# Fitting an antibody to the sheet of CyaY

The surface this antibody covers is a face of beta sheet, with its bordering turns, on CyaY, an iron-sulfur cluster assembly protein from Serratia proteamaculans. It mixes aromatic and aliphatic side chains with polar and charged ones.

Target: MNDSEFHQLADQLMLNIEETLDDFDGDADIDYETNGGVMTLSFENGTKIVINRQEPLHQVWLATKTGGYHFNYRDGVWLCDRSDRAFYPLLSEAASAQAGEEVKFA

Starting antibody Fv: VH: EVQLVQSGAEVKKPGSSVKVSCKASGYTFNKYFISWVRQAPGQGLEWMGVIVISNGLTNYAQKFQGRVTITADESTSTAYMELSSLRSEDTAVYYCAREGDGSLGVFAYWGQGTLVTVSS VL: NFMLTQPHSVSESPGKTVTISCTRSSGDIGLYFVQWYQQRPGSAPTTVIYENDKRPSGVPDRFSGSIDSSSNSASLTISGLKTEDEADYYCQSYDYITSYVVFGGGTKLTVL

Modelled complex:
């Protein structure tokens, strides 16, 4: 994977998250802001989720209330290199816990 | 237990190269980054670069771009840092460091350091 | 790019509390995790605070970290100061755009 391919895939990941939150019709108030490749989700309970693209390393980093993860893109899926967990299920789990209701990303 | 054991001290002439090794044990080598950090005598910590062993990519601080090469050998669980075109100001202790479990951007484990002296 | 500025030295008596500051020159410090390292003479650094305010296992709870957005700074606070705390202390953060690691200049803590 070259730098241009990573940039495009990371753009798609960030856009997908934004569109999911823009279309979210639940009761929880989830704000997001993106600055310089860093997206921050802010929850009503004062906790945050940070999604960050690491361009030279071809990785996406995720920080949740309970931990930090970094993901490689492999065979169509963003996979955590430490745990082999997939990005969208992990983000869904963390966001749902911090929002207090189901928030699903796919 | 996680350990990072570095090669021994070296004395080098200006214009030569040095290659420092960092042998890792106590964990799955390709699941964690290895960074290299140096410290000149009486000075602070200076990050040189990182290797992501899981995908083979490196990122180097601009100051060292073109002179530093960071590599890893998974069969021996060993990372290497090679610095070329040495100058007297490259005299420093060179550390390898591994990131922490379940965290981002922290250097949780450090090698013992390797003194590299560059003198005429 | 940004810099992390620390005081060159601080001193305080055993049993007292000391605070070491780390000021980020540009960008909001609250958006990027800050780590703190302790380094005794002749030894490799060790982590005392990560992700702004978390302690690794084995680090006493008298070490604490905090972020102050109004001054764009992080702080390491050591209460119940012991002579064994005499060391150099470095803050560290990431430049998430370049993926570079940035260290502060370091602070020499003297316990007297």
């Amino acid at each position: 994977m070259n730098d241009s391919e990573f940039h495009q895939l990371a753009d798609q990941l960030m856009l997908n998250i934004e569109e999911t939150l823009d279309d979210f019709d639940g009761d929880a108030d989830i704000d997001y802001e993106t600055n310089g490749g860093v997206m921050t989700l802010s929850f009503e309970n004062g906790t945050k989720i940070v999604i960050n693209r690491q361009e030279p390393l071809h990785q996406v980093w995720l920080a949740t209330k309970t931990g930090g993860y970094h993901f490689n893109y492999r065979d169509g899926v963003w996979l955590c290199d430490r745990s082999d967990r997939a990005f969208y299920p992990l983000l869904s789990e963390a966001a749902s816990a911090q929002a207090g209701e189901e928030v699903k990303f796919a | 237990e996680v350990q990072l054991v570095q090669s021994g001290a070296e004395v080098k002439k200006p214009g030569s190269s040095v290659k420092v090794s960092c042998k890792a044990s106590g964990y799955t080598f390709n699941k964690y980054f290895i960074s290299w950090v140096r410290q000149a005598p009486g000075q602070g910590l200076e990050w040189m670069g990182v290797i992501v062993i899981s995908n083979g990519l490196t990122n180097y601080a601009q100051k060292f771009q073109g002179r530093v090469t960071i590599t890893a050998d998974e069969s021996t669980s060993t990372a290497y840092m090679e610095l070329s075109s040495l100058r007297s100001e490259d005299t420093a202790v060179y550390y390898c460091a591994r990131e922490g479990d379940g965290s981002l951007g922290v250097f949780a484990y450090w090698g013992q350091g390797t003194l590299v002296t560059v003198s005429s | 790019n940004f810099m992390l500025t620390q005081p060159h030295s601080v001193s305080e008596s055993p049993g007292k509390t000391v605070t070491i500051s780390c000021t980020r020159s540009s960008g909001d410090i609250g958006l990027y995790f800050v780590q703190w390292y302790q380094q005794r003479p002749g030894s490799a650094p060790t982590t005392v605070i990560y992700e702004n305010d978390k302690r690794p296992s084995g680090v006493p709870d008298r070490f604490s970290g905090s972020i102050d957005s109004s001054s764009n700074s992080a702080s390491l606070t050591i209460s119940g100061l012991k002579t064994e705390d005499e060391a150099d202390y470095y803050c560290q953060s990431y430049d998430y755009i370049t993926s570079y690691v940035v260290f502060g200049g370091g602070t020499k803590l003297t316990v007297l």

Numbering is sequential along each chain. Antibody residues are marked heavy or light, and all others belong to the target. Every structure and outcome here is a computed estimate, not a measurement. Each trial mutates the best design so far at several positions at once, so explanations are inferences.

## The heavy loops, from Arg82 to Leu57

Q: What do heavy K31N, E99N and S103E do?

A: They underperform the starting design in silico. Heavy Lys31 and Glu99 lose their salt bridges to Asp84 and Arg82, respectively, and the latter's hydrogen bond to His70 goes too. Heavy Asn31 bonds to the Arg82 backbone, apparently too little compensation.

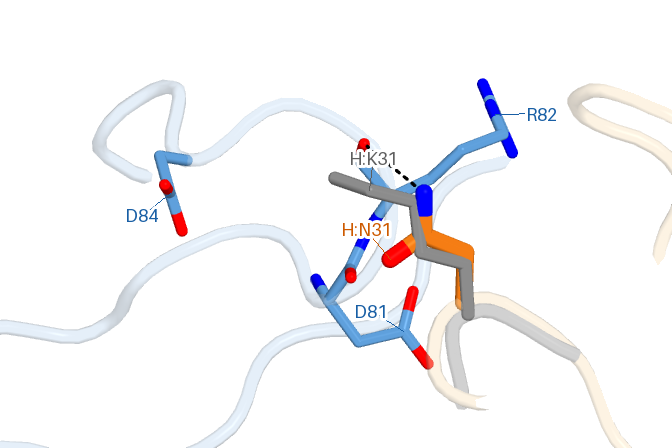
Heavy K31N, with the old side chain in gray, the new in orange, and target Asp81, Arg82 and Asp84 in blue. Only one of the repeated predictions is pictured each time, with dashes for its possible hydrogen bonds; a bond that most other predictions lack is treated as absent in the text.

Q: How do heavy G102Y and L104F fare with light S99K?

A: They are predicted to be tolerated, but are not kept. Heavy 102 loses its backbone bond to Gly68 and heavy Glu99 its salt bridge. Heavy Phe104 still covers Trp61, while light Lys99 pairs with Glu55, perhaps offsetting the losses.

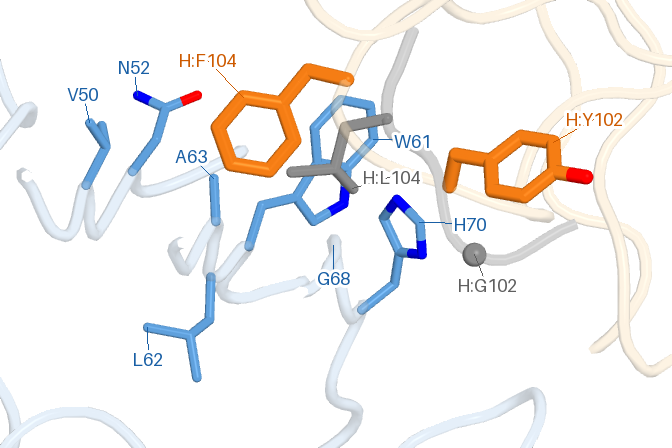
Heavy L104F and G102Y near target Trp61, Ala63 and Gly68.

Q: What about heavy F33N, V52Y and S54N?

A: This trial is predicted to be severely damaging. No reliable binding arrangement emerges to explain why. Heavy Phe33 had rested against Trp61 and His70, and heavy Val52 against target Leu57, so lost packing and crowding are plausible.

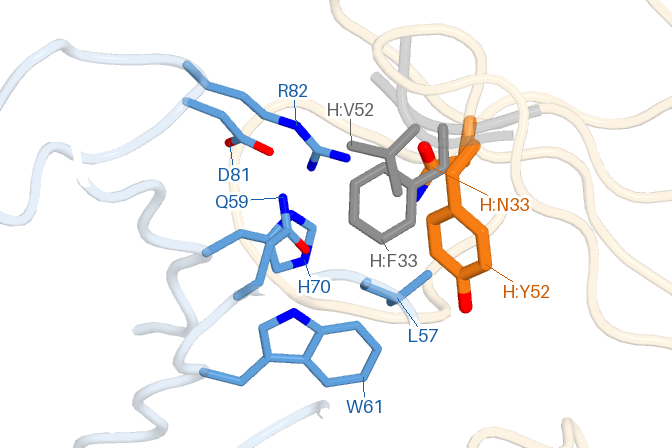
Heavy F33N and V52Y with target Leu57, Trp61 and His70.

Q: What follows from heavy F33A, G102Y and L104Y?

A: Predicted binding is essentially unchanged, so the starting design stays. Heavy Ala33 no longer reaches the target, but heavy Tyr104 extends the leucine's coverage to Leu62 and Tyr69. One ring may make up for another.

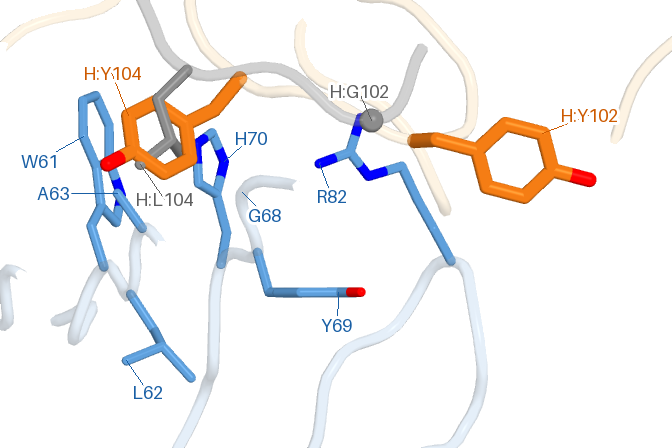
Heavy L104Y and G102Y beside target Trp61, Leu62 and Tyr69.

Q: Do heavy N55S and G102S with light S99T make a difference?

A: They are neutral in silico and are left behind. Hydrogen bonds from heavy 55 to target Leu57 and from light 99 to Gln54 disappear, though light Thr99 adds packing. Heavy Ser102 preserves the Gly68 bond, which uses only backbone atoms.

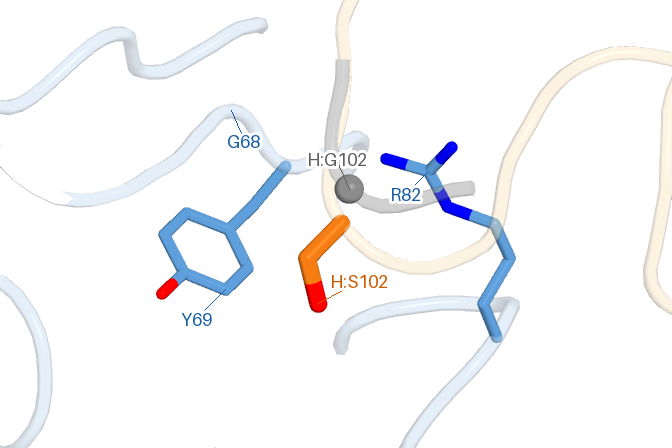
Heavy G102S near target Gly68, Tyr69 and Arg82.

Q: And heavy S54G, L57M and G100D?

A: These probably diminish predicted binding. Heavy Met57 touches target Leu57 and His58 just as leucine did. Heavy Asp100 retains the backbone bond to Arg82, but neighboring heavy Glu99 loses its salt bridge, possibly disturbed by the added negative charge.

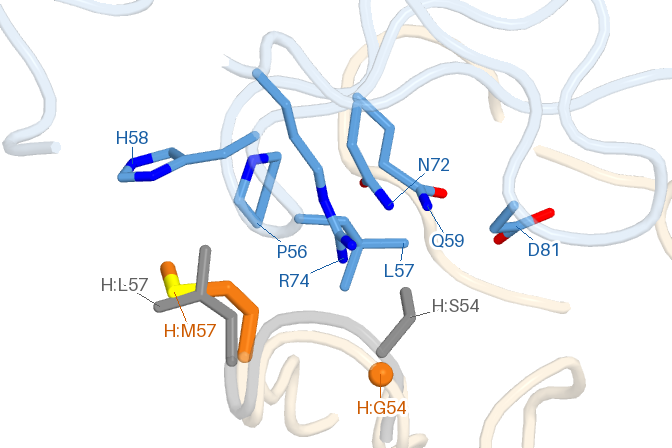
Heavy L57M and S54G with target Leu57, His58, Asn72 and Arg74.

Q: What happens with heavy F33I and V52A plus light I97Y?

A: They are predicted to boost binding, giving a new best design so far. The smaller heavy Ile33 and Ala52 still touch target Trp61 and Leu57, and may make room for heavy Ser54, which gains hydrogen bonds to Gln59 and Asp81. Light Tyr97 bonds to Asn35, where isoleucine had no lasting contact.

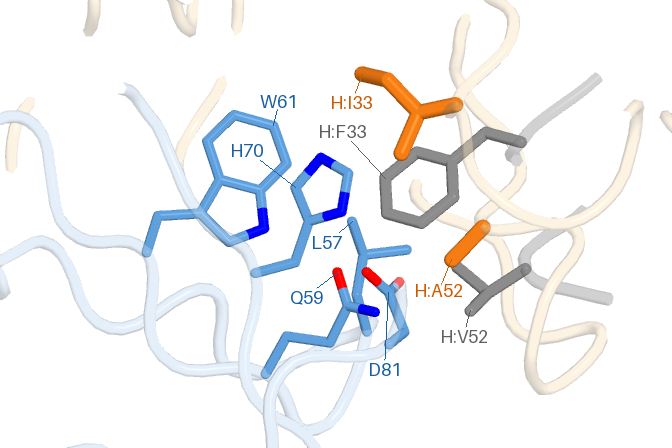
Heavy F33I and V52A beside target Leu57, Gln59 and Trp61.

## The sheet around Trp61 and its borders

Q: How does this design take heavy L57N, T58A and L104Y?

A: The variant underperforms in silico. Heavy Asn57 trades His58 packing for a bond to the target Leu57 backbone, and heavy Tyr104 lacks the leucine's contacts with Gly68 and Tyr69. That reduced coverage may outweigh the new bonding.

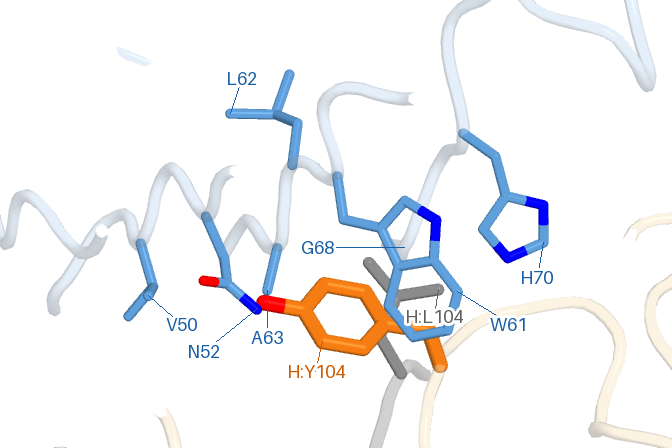
Heavy L104Y with target Trp61, Leu62, Ala63 and Gly68.

Q: What if heavy L57N comes with heavy G102P and G105F?

A: The set is predicted to be tolerated, though it is not adopted. Heavy Asn57 makes the same trade, while heavy Pro102 keeps the Gly68 bond and heavy Phe105 reaches Ala63. Extra nonpolar contact may balance the loss at His58.

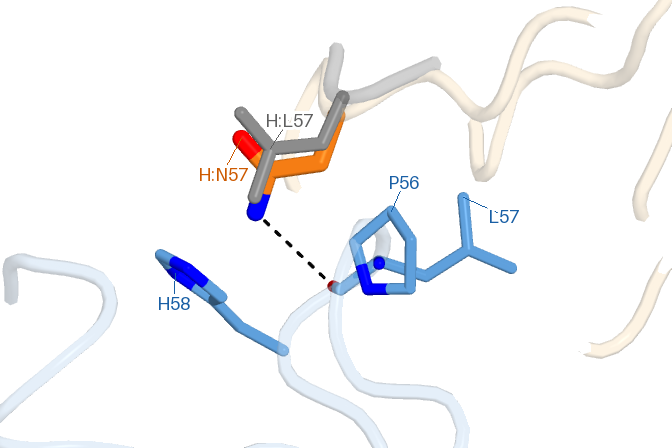
Heavy L57N beside target Pro56, Leu57 and His58.

Q: Where do heavy K31W and G100D with light L31N lead?

A: They are predicted to diminish binding. Both heavy positions keep their Arg82 contacts. Light Leu31, however, had lain against Glu33, Asn35 and Val38, and asparagine offers just a hydrogen bond to Glu33, seemingly a poor exchange.

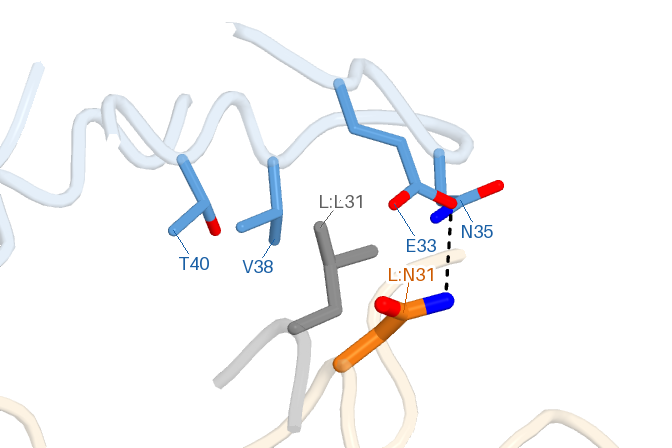
Light L31N near target Glu33, Asn35, Val38 and Thr40.

Q: What comes of heavy I33F with light K54R and S99R?

A: Predicted binding falls sharply. Heavy Phe33 touches more of the target than isoleucine, and light Arg99 bonds to the Arg53 backbone, yet heavy Val50 and Ala52 lose target Leu57. The added bulk may shift how the antibody sits.

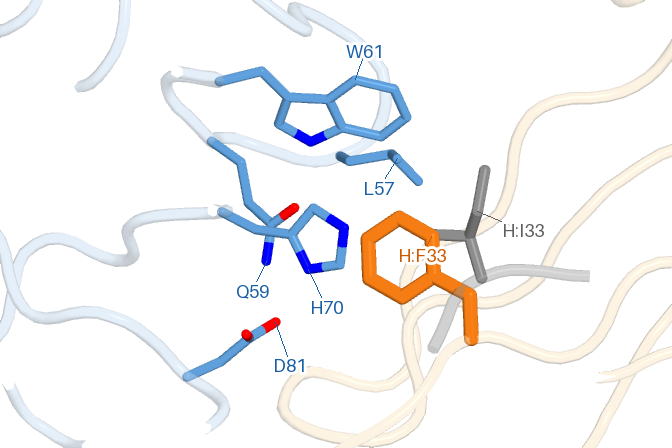
Heavy I33F with target Leu57, Gln59, Trp61 and His70.

Q: How about heavy T58A and L104F with light S99N?

A: They come out level in silico and are not retained. Heavy Phe104 covers much the same patch as leucine. Light Asn99 turns glancing contacts into hydrogen bonds with Asn52, Gln54 and the Arg53 backbone, but lost packing at target Leu57 may cancel the gain.

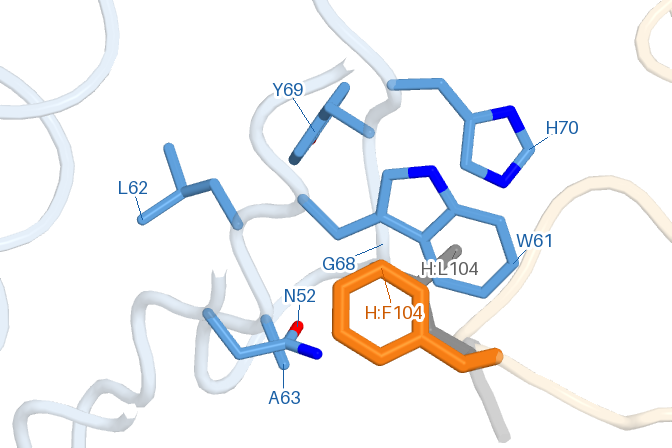
Heavy L104F near target Trp61, Ala63 and His70.

Q: What is the effect of heavy A52M and L57H with light Y96F?

A: They underperform badly in silico. Heavy Met52 extends to Gln59 and His70, perhaps crowding heavy Ser54, which loses its Gln59 bond. Light 96 loses its backbone bond to Gly37. A new bond from heavy His57 to His58 apparently cannot compensate.

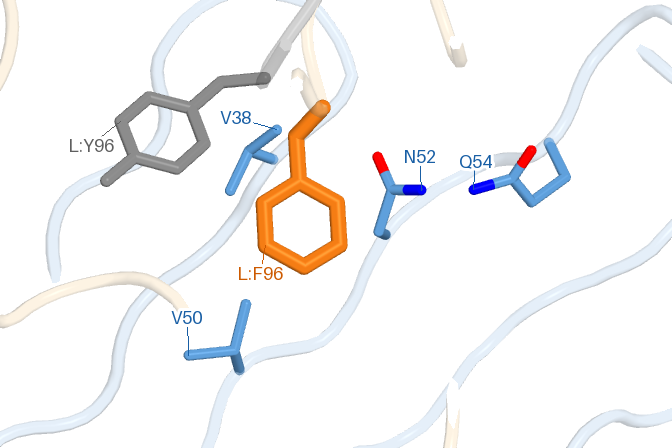
Light Y96F near target Val38, Val50 and Asn52, with the old binder overlaid on the new pose.

Q: How do heavy I33N and light Y32N and Y97N perform?

A: They are predicted to be damaging. Heavy Asn33 swaps Trp61 packing for a Gln59 hydrogen bond, light 32 largely withdraws from Val38, Val50 and Asn52, and light 97 releases Asn35. Short amides seem poor covers for this largely nonpolar patch.

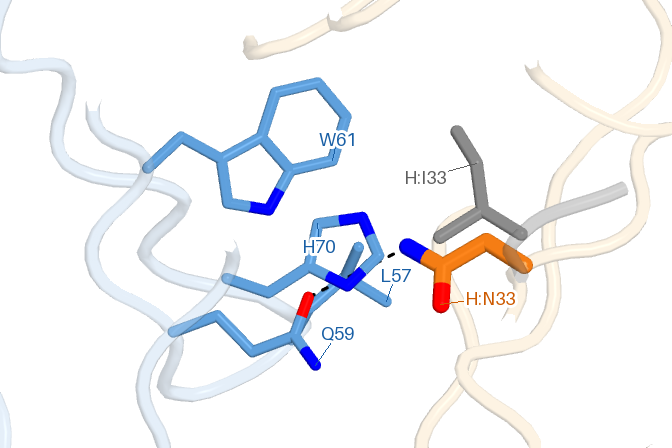
Heavy I33N beside target Gln59, Trp61 and His70.

Q: What do heavy Y32Q, L57F and D101W bring?

A: They are predicted to diminish binding greatly. Heavy Tyr32 and Asp101 had both engaged Arg82, while heavy Leu57 lay against target Leu57 and His58. The new complex is too uncertain to reveal a cause.

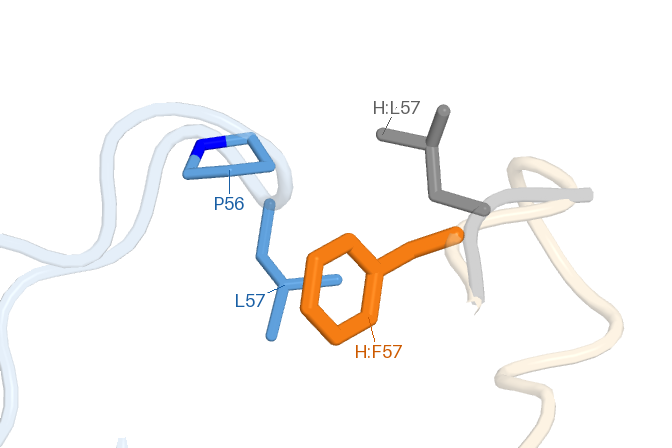
Heavy L57F near target Pro56 and Leu57, with the old binder overlaid on the new pose.

## The CDR3 loops, from Asn52 to Gly68

Q: What if heavy T58A and light S99N are joined by light F33Y?

A: This combination slightly outperforms the best design so far in silico and replaces it. Light Asn99 repeats its hydrogen bonds, and heavy 58 remains peripheral. Light Tyr33 exchanges packing at Val50 and Ala63 for bonds to the Thr64 and Lys65 backbone, presumably through its added hydroxyl.

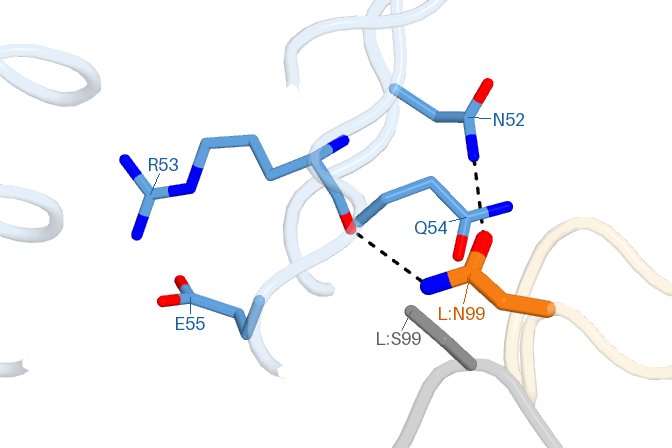
Light S99N with target Asn52, Arg53 and Gln54.

Q: How do heavy L104Y and G105F fare with light V101W?

A: They are predicted to be advantageous and are carried forward. Heavy Tyr104 stays on Trp61, while previously unengaged positions join in: heavy Phe105 meets Ala63 and Gly68, and light Trp101 meets Trp61. The rings plausibly fill space over the sheet.

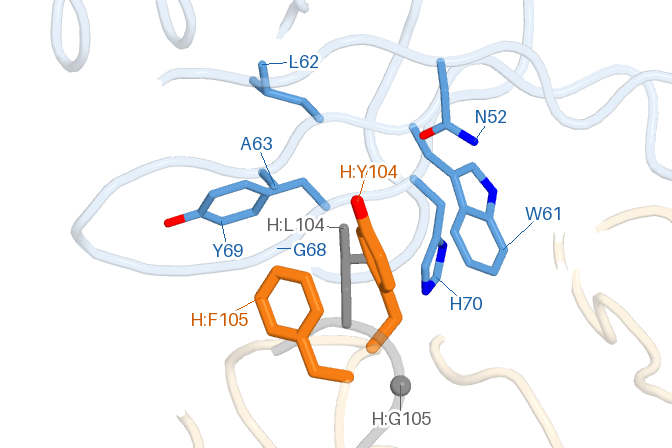
Heavy L104Y and G105F near target Trp61, Ala63 and Gly68.

Q: What results from heavy S54E and S103H with light N99Y?

A: The predicted damage is large. Heavy Ser54 had bonded to Asn72 and Asp81; glutamate pairs with Arg74 but sits near Asp81, which likely repels it. Light Tyr99 gives up the Asn52 and Gln54 bonds, and heavy His103 only grazes Gly67.

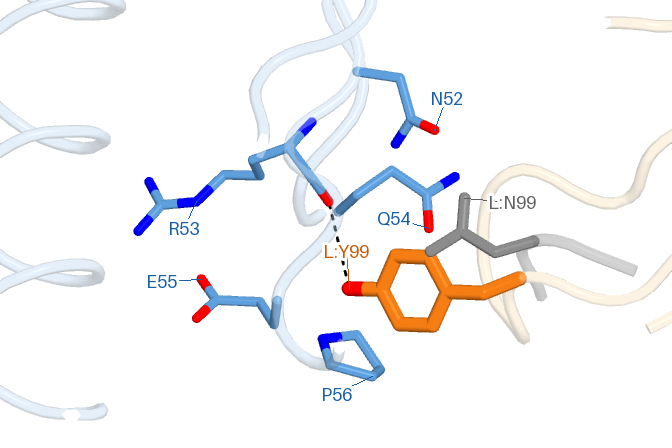
Light N99Y beside target Asn52, Gln54, Glu55 and Pro56.

## The whole interface

The overall best design carries heavy F33I, V52A, T58A, L104Y and G105F with light F33Y, I97Y, S99N and V101W. It far outperforms the start in silico.

Final design: VH: EVQLVQSGAEVKKPGSSVKVSCKASGYTFNKYIISWVRQAPGQGLEWMGVIAISNGLANYAQKFQGRVTITADESTSTAYMELSSLRSEDTAVYYCAREGDGSYFVFAYWGQGTLVTVSS VL: NFMLTQPHSVSESPGKTVTISCTRSSGDIGLYYVQWYQQRPGSAPTTVIYENDKRPSGVPDRFSGSIDSSSNSASLTISGLKTEDEADYYCQSYDYYTNYWVFGGGTKLTVL

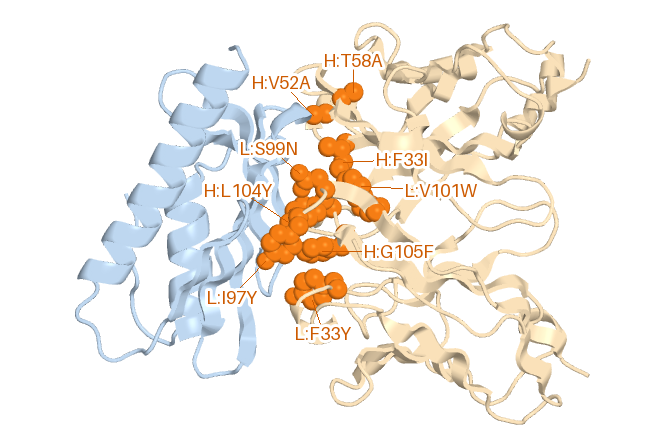
The final complex, with the target pale blue, the antibody pale orange and the mutated side chains as orange spheres.

The predictions favor nonpolar cover around Trp61, supplied by isoleucine at heavy 33 and aromatics at heavy 104 and 105 and light 94 and 101. Context matters, since tyrosine at heavy 104 also appears in neutral and losing trials. Tyrosines at light 96 and 97 cover Val38, while a small heavy 52 and leucine at heavy 57 suit target Leu57.

At the rim, the favored partners are compact and polar: asparagine at light 99 for Asn52 and Gln54, and serine at heavy 54 for Asn72 and Asp81. Glutamate at heavy 99 complements His70 and Arg82.

Although no mutation is tested alone, the predictions argue against bulk at heavy 52, arginine or tyrosine at light 99, an acid at heavy 54, and asparagine in place of the side chains that cover the sheet's nonpolar patches.